The target was ribosome-binding factor A from Gammaproteobacteria.

Target sequence: MAKSSKRLDRIGDLVRQELAQLIQNELRDPRLGMISVIDARVSRDLSHADIHVTVLGAEVEPAIEALNHASGYLRSLLAKNLNLRATPRLRFIYDASIEKGRQLSALIDEAMAQDASHPQDAEALGSAASLDSTDSTDSTEDKL

Starting minibinder sequence: SRESRRIRRRLIRIAEREYRYFAHKYFYYAKAFKEEGSEILKRIVEFFEELLKKLEALLRKLKA

In silico complex, binder last:
């Protein structure tokens, strides 16, 4: 159980590293802007992978659409370069953590200026926290 | 009061969860910056580093 999670993390890191190179070198769609591959989370059965990316210098939605449109092509290159007999299907997901972090940072600044022990400040901070939208919610799967 | 203590403990749990989430993001962006060297990634890493410091300060205040 812990060993299989560690193996999935290692596979995810290999997929992440290779996709970063493939996106930079093999895609020429002008809608992409600058893409950095932040995290790759491979399912336990290795059938699919969620690829978290940041998009810089371009509109997010068109860039994600272009990446997902190219996912079959990228999958075939990934299989070839990693010499995999079974390669996961790829889904590209925008990493919203920068926007969430900026929002949280502003709320912390406001709370610290008004004394964070105030009940009103606690409610505001609690409502701004990214409870369901965090990519790290997979930690509950590790609790098997 | 009883509700104030419940709110404080809840806020501590939320802040600790957010710290772990953003520490994870910090590590992945720092890794990307090390591999790519882009100035944009450097600013993002610095942003997450500052956010983690703010969360640490908030946690110190809440636990005091």
């Amino acid at each position: 159980m812990a060993k299989s999670s560690k193996r999935l993390d290692r596979i995810g890191d290999l997929v992440r590293q290779e996709l970063a190179q493939l996106i930079q070198n093999e895609l020429r769609d002008p809608r992409l802007g600058m893409i950095s591959v932040i995290d790759a989370r491979v399912s336990r059965d290795l059938s699919h992978a969620d690829i978290h990316v940041t998009v810089l210098g371009a509109e997010v939605e068109p860039a994600i659409e272009a990446l997902n449109h190219a996912s079959g092509y990228l999958r075939s290159l990934l299989a070839k370069n990693l010499n995999l007999r079974a390669t996961p299907r790829l889904r590209f997901i925008y990493d919203a953590s920068i926007e969430k972090g900026r929002q949280l940072s502003a709320l912390i600044d406001e709370a610290m200026a008004q004394d964070a022990s105030h009940p009103q400040d606690a409610e505001a901070l609690g409502s701004a926290a990214s409870l369901d939208s965090t990519d790290s919610t997979d930690s509950t799967e590790d609790k098997l | 009061s009883r509700e104030s203590r419940r709110i404080r403990r809840r806020l501590i749990r939320i802040a600790e969860r957010e710290y772990r989430y953003f520490a994870h993001k910090y590590f992945y962006y720092a890794k990307a910056f090390k591999e790519e060297g882009s100035e944009i990634l450097k600013r993002i890493v610095e942003f997450f580093e500052e956010l983690l410091k703010k969360l640490e300060a908030l946690l110190r205040k809440l636990k005091a």

Every structure and binding outcome here came from computational prediction, and none was measured.

The first candidate, Leu11Tyr, made no predicted difference against the starting design, which served as the baseline. In the binder's first helix, Leu11 had rested against target Ala122 and Leu125. Tyrosine kept Ala122 and hydrogen-bonded to its backbone but lost Leu125. The pose shifted, bringing binder Ile40 to target Met34 and binder Lys61 to target Ala116. The new contacts may simply have offset the lost hydrophobic one, and the change was not kept.

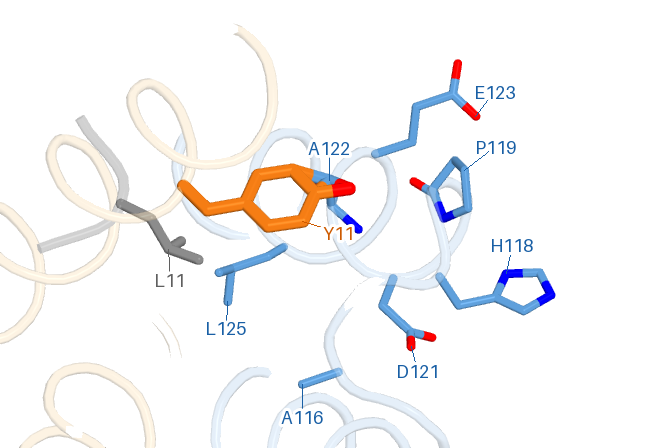
Leu11Tyr, with the old side chain in gray, the new one in orange and target residues, including Ala122 and Leu125, in blue. These views use one predicted model apiece and draw its polar contacts as dashes; the text goes by what most predictions agree on, which may be fewer bonds.

Leu55Trp, in the second helix, brought a predicted loss. Tryptophan retained the leucine's contacts with target Leu104 and Ile108 and also reached Leu125, but the binder moved. Target Leu125 now met binder Leu58 instead of Leu11, and binder Glu18 came away from target Leu104. The indole was probably too bulky to join this hydrophobic patch without disturbing its neighbors, and Leu55 stayed.

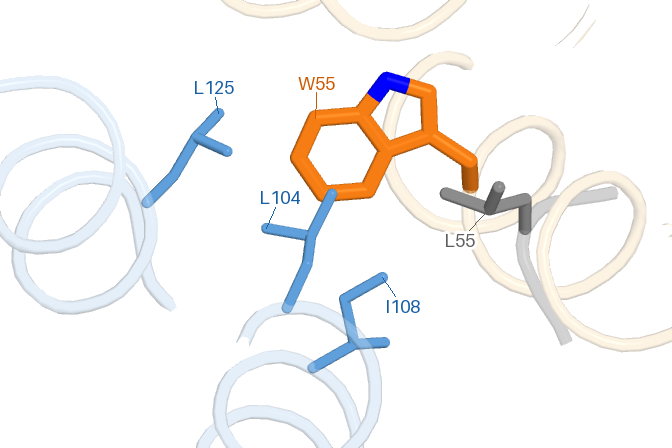
Leu55Trp beside target Leu104, Ile108 and Leu125.

With Ile7Thr, predicted binding held level. Ile7, early in the first helix, had touched target Pro119, whereas the smaller, more polar threonine found no lasting partner. The pose changed and binder Ile40 picked up target Met34. The proline contact appeared to be dispensable, but with nothing gained the baseline stood.

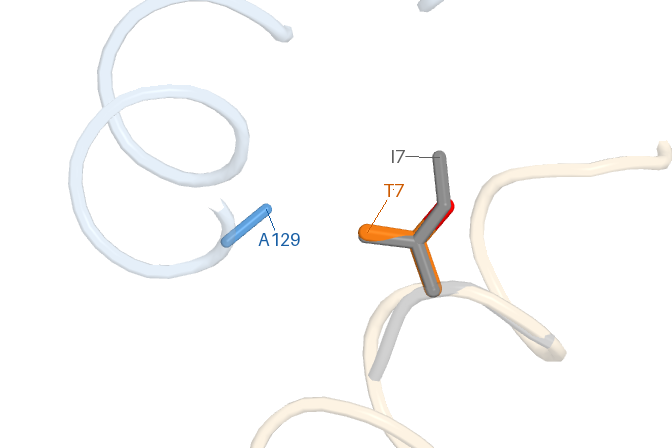
Ile7Thr, with the old binder laid onto the new pose and target Ala129 drawn.

Lys31Leu+Leu55Ala came out about even with the baseline in the prediction and was set aside. Binder Lys31, in the first helix, had formed a salt bridge with target Asp13 while lying against the like-charged Arg16. Leucine gave up the bridge and only grazed Arg16, so the removal of an attraction and a repulsion may have canceled out. Binder Ala55 lost target Leu104 and scarcely reached Ile108. Trimming position 55 seemed easier to tolerate than enlarging it, although the paired change could have masked a cost.

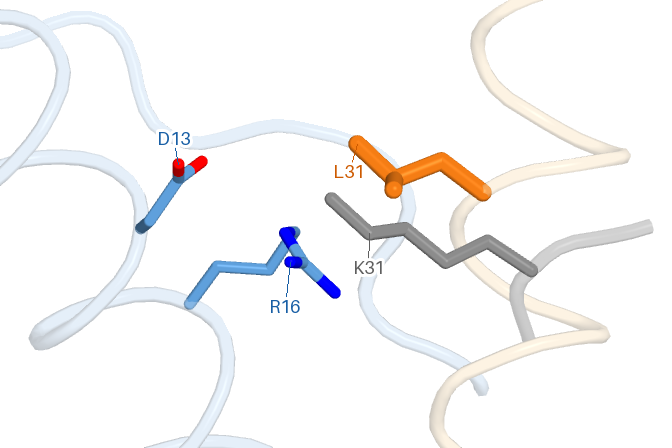
Lys31Leu near target Asp13 and Arg16.

Glu3Met produced neither a predicted gain nor a loss. Near the binder's amino terminus, neither glutamate nor methionine held a stable contact with the target. Although the pose shifted, the added hydrophobic side chain apparently had no surface to bury itself against, and Glu3 remained.

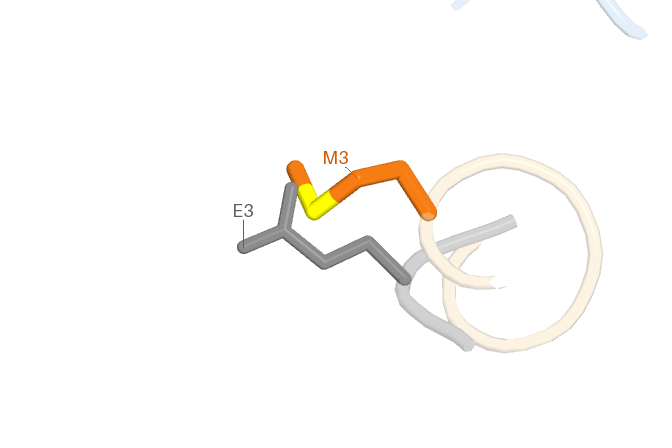
Glu3Met, with no target residue close enough to be drawn.

A predicted loss followed from Lys25Tyr. From the first helix, the lysine had lain against target Asp95 and Ser97 and made a salt bridge to the aspartate, a loop residue. Tyrosine kept only Ser97. In the altered pose, binder Tyr28 hydrogen-bonded to the backbone of target Ile38, binder Glu36 paired with target Arg16 and binder Ile40 met target Met34, while binder Leu11 left target Leu125. The additions did not make up the difference, which suggested that a positive charge facing Asp95 mattered. Lys25 was retained.

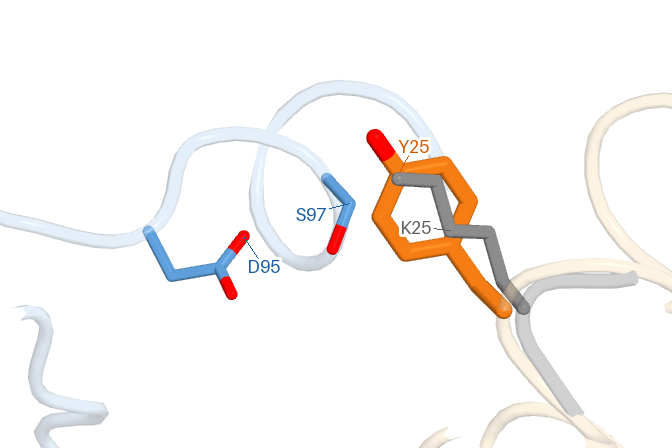
Lys25Tyr with target Asp95 and Ser97, the old binder superimposed on the new pose.

Lys54Arg left the prediction essentially unchanged. In the second helix, Lys54 had hydrogen-bonded to target Ser105, leaned on Ile108 and Asp109, and formed a salt bridge with the latter. Arginine preserved most of this, adding a hydrogen bond to the Ser105 backbone but packing less against Asp109. Either long, positive side chain seemed to suit this stretch of target helix, and the baseline kept lysine.

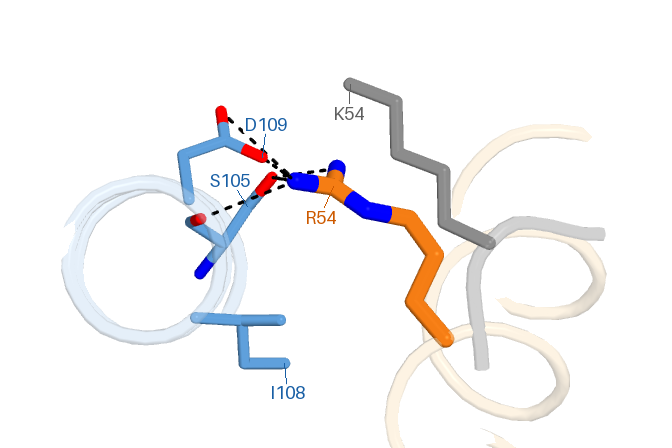
Lys54Arg alongside target Ser105, Ile108 and Asp109.

The candidate Leu11Ile+Leu41Val was predicted to bind about as well as the baseline. Binder Ile11 held on to target Ala122 but not Leu125, and in the second helix Val41 only brushed target Ser36, as leucine had. Elsewhere, binder Ile40 gained target Met34, and binder Lys61 lost its salt bridge to target Asp115. Both changes conserved hydrophobic character, which may explain the lack of a net effect. Neither was carried forward.

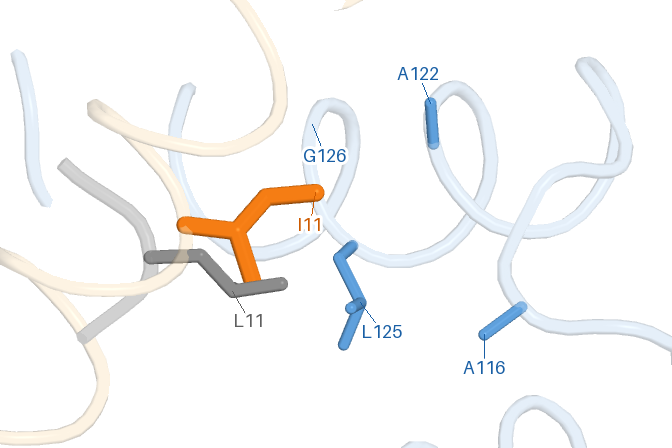
Leu11Ile among target Ala116, Ala122, Leu125 and Gly126.

For Phe47Trp, the predicted outcome was a tie. The phenylalanine, in the second helix, had covered target Gly101 and Arg102, and tryptophan extended that coverage to Ile98. Glycine leaves an open patch on a helix surface, which probably gave the larger ring room. The extra contact brought no evident benefit, so Phe47 stayed.

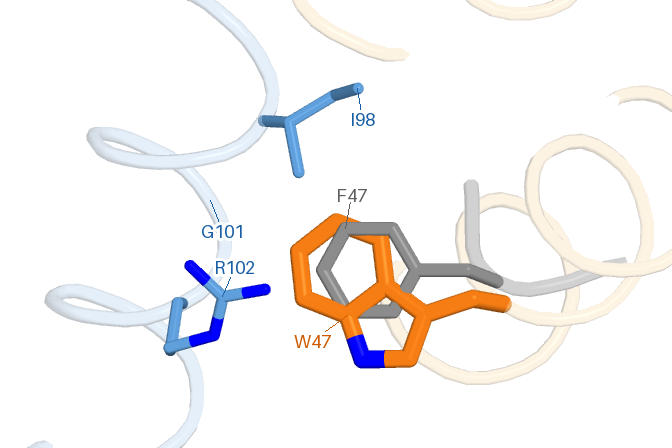
Phe47Trp against target Ile98, Gly101 and Arg102.

Leu41Gln was neutral in the prediction. Where leucine had barely reached Ser36 on a target strand, the glutamine amide hydrogen-bonded to it, and binder Phe47 gained contact with target Ile98. A hydrogen bond to a surface serine largely replaces bonds to water, which could be why this one added so little. The change was dropped.

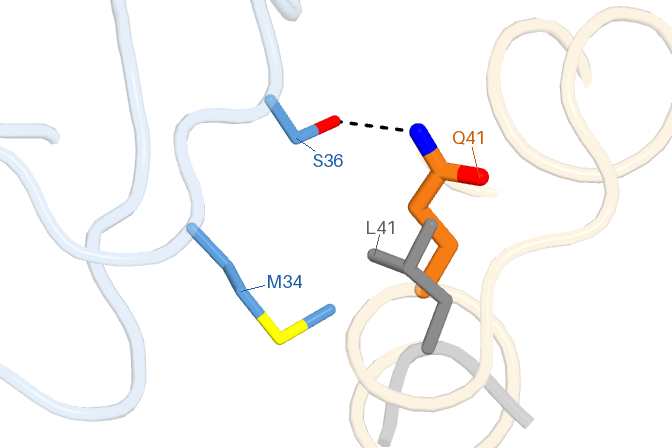
Leu41Gln near target Met34 and Ser36.

Predicted binding stayed much the same with Ser38Thr. The serine, in the loop between the binder's helices, had no persistent target contact. Threonine, larger by a methyl group, touched target Met34, and binder Phe47 again met target Ile98. The newly buried surface was presumably too small to matter, and the baseline was left alone.

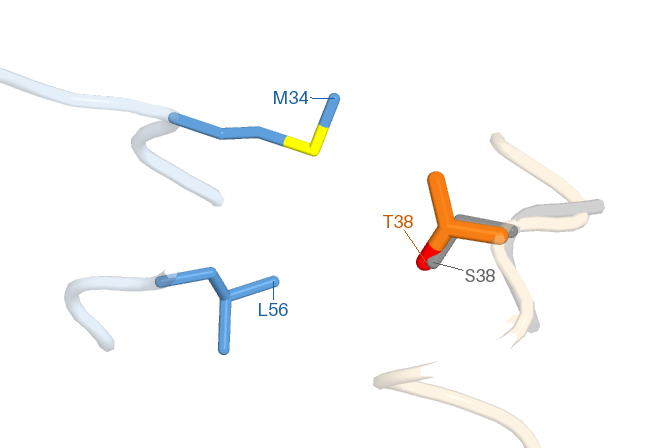
Ser38Thr with target Met34 and Leu56.

Tyr28Phe made no appreciable difference to the prediction. From the first helix, Tyr28 had lain across target strand residues Ile38 and Asp39, while phenylalanine contacted only Asp39. This implied that the hydroxyl contributed little and that the Ile38 contact could be spared in this setting. The baseline continued with tyrosine.

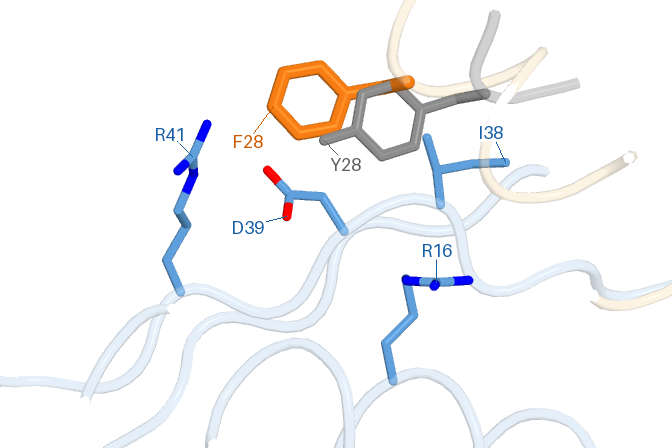
Tyr28Phe near target Arg16, Ile38, Asp39 and Arg41.

Glu18Tyr+Leu51Ser caused a large predicted loss. Binder Glu18, in the first helix, had contacted target Leu104 and Ala129, and binder Leu51, in the second, had nestled against target Gly101, Leu104 and Ser105. The candidate could not be placed reliably on the target, so there were no new contacts to interpret. Serine may have stripped hydrophobic packing from the middle of the interface, or tyrosine may have crowded the area around Leu104. The effects could not be separated, and both changes were discarded.

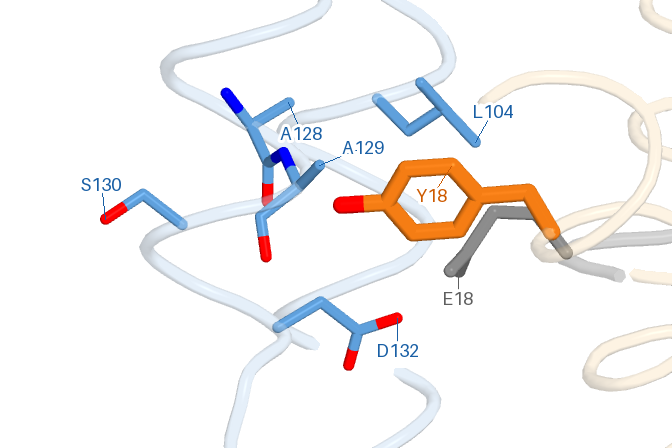
Glu18Tyr with target residues including Leu104, Ala129 and Asp132.

Phe47Leu+Lys61Arg ended up on a par with the baseline in predicted binding. Binder Leu47 kept target Arg102 but lost Gly101. Near the end of the second helix, Arg61 maintained the salt bridge to target Asp115 without the lysine's packing against Met112. As the pose shifted, binder Ile14 reached target Asp132, binder Leu11 left target Ala122 and Leu125, and binder Glu18 left target Ala129. Contacts with this far end of the target therefore looked fairly interchangeable. The pair was not adopted.

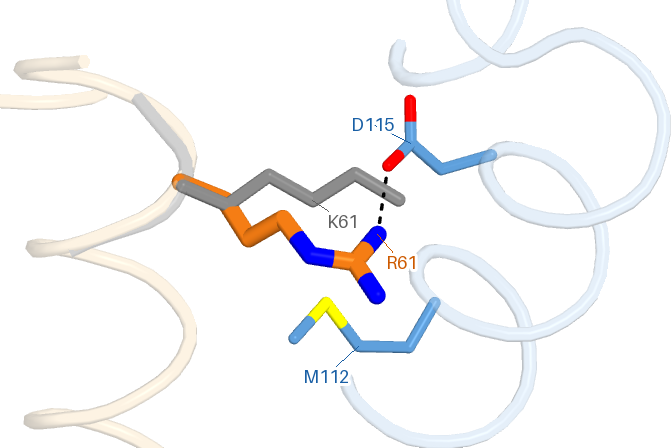
Lys61Arg with target Met112 and Asp115, the old binder overlaid on the new pose.

Lys31Arg gave a predicted gain. Like lysine, arginine formed a salt bridge with target Asp13 and lay against Arg16 despite their like charges. It also bridged to target Asp39 and hydrogen-bonded to the backbone of Ile38. Its broad guanidinium group can engage several acceptors at once, and here it linked a target helix and strand. Those added attractions plausibly outweighed the repulsion from Arg16, where lysine may only have broken even, as the earlier leucine candidate had hinted. This became the baseline.

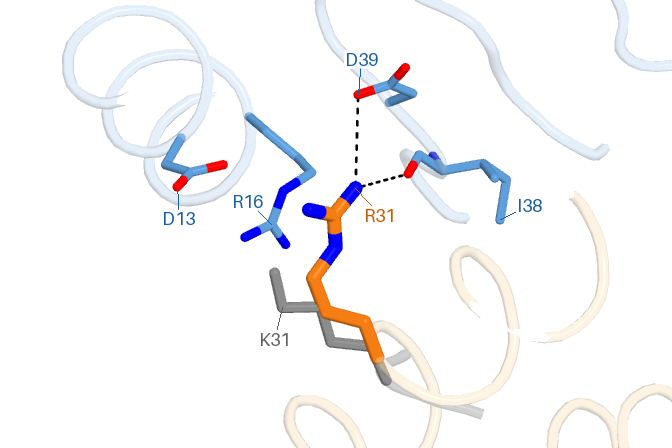
Lys31Arg among target Asp13, Arg16, Ile38 and Asp39.

On the baseline carrying Arg31, Ile40Phe led to a predicted gain. At the start of the second helix, Ile40 had been touching target Met34 and Leu56, whereas phenylalanine contacted only Leu56. The contacts alone did not explain the result, though a broad aromatic ring may have fitted this hydrophobic strand surface better than a branched side chain. Phe40 was carried forward with Arg31.

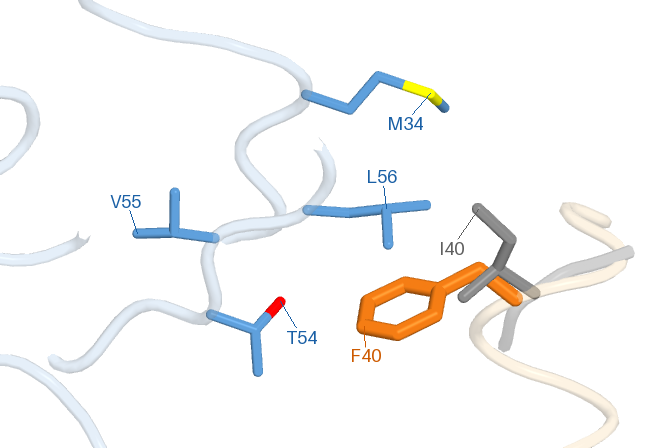
Ile40Phe beside target Met34, Thr54, Val55 and Leu56.

Adding Tyr28Leu+Ile44Thr yielded a predicted gain, and both changes entered the baseline. Each smaller side chain kept its predecessor's partners: target Ile38 and Asp39 for binder Leu28, and target Ile98 for Thr44 in the binder's second helix. The differences appeared elsewhere, as binder Phe40 reached target Thr54 and Ile98, and binder Phe47 reached target Ser105. Reduced bulk may have let those rings settle more closely, but neither change was tested alone, so neither could take the credit.

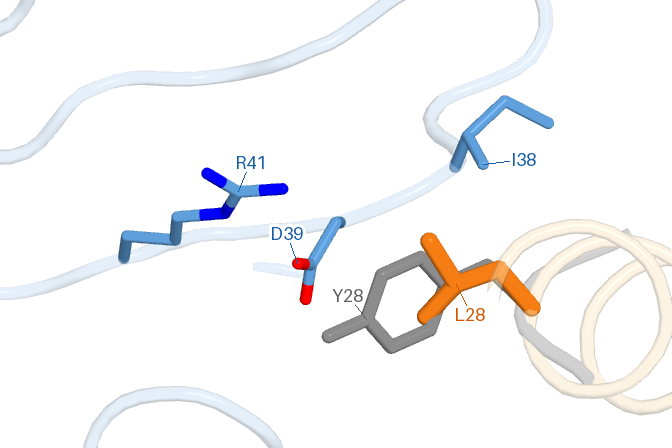
Tyr28Leu next to target Ile38, Asp39 and Arg41.

The best design overall combined Tyr28Leu+Lys31Arg+Ile40Phe+Ile44Thr. It showed a large predicted gain over the start, with a confidently modeled interface.

Final sequence: SRESRRIRRRLIRIAEREYRYFAHKYFLYARAFKEEGSEFLKRTVEFFEELLKKLEALLRKLKA

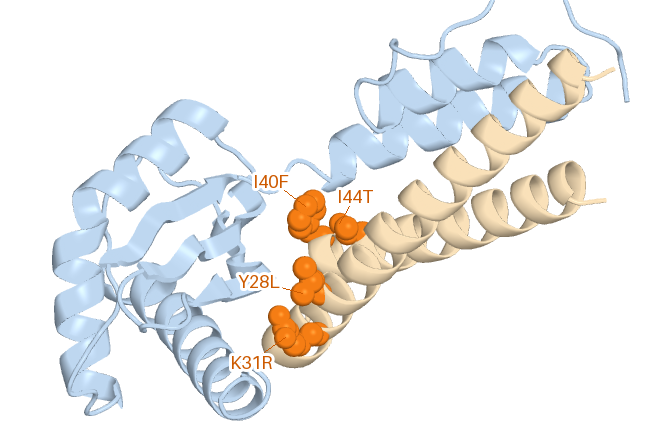
The whole final complex, with the target in pale blue, the binder in pale orange and the side chains that differ from the start as orange spheres.

Taken together, the predictions favored a binder that covered the target helix from Ser97 to Ile108 with hydrophobic side chains, here Phe22, Phe47, Phe48, Leu51 and Leu55. Beside that patch, they favored an aromatic ring at binder position 40 against target Thr54, Leu56 and Ile98, together with the smaller pair Leu28 and Thr44. Binder Tyr29, never varied, spanned target Ile38, Thr54 and Ile98 and hydrogen-bonded to Asp95. Positive side chains suited the surrounding aspartates, most clearly binder Arg31 facing target Asp13 and Asp39, and binder Lys25 facing target Asp95. Either lysine or arginine served at binder positions 54 and 61, opposite target Asp109 and Asp115.

The changes tried at binder positions 3, 7, 11, 38 and 41 made little predicted difference, even when they added a hydrogen bond. What the predictions argued against was trading the charge at position 25 for tyrosine, putting tryptophan's bulk at 55, and combining tyrosine at 18 with a small polar residue at 51.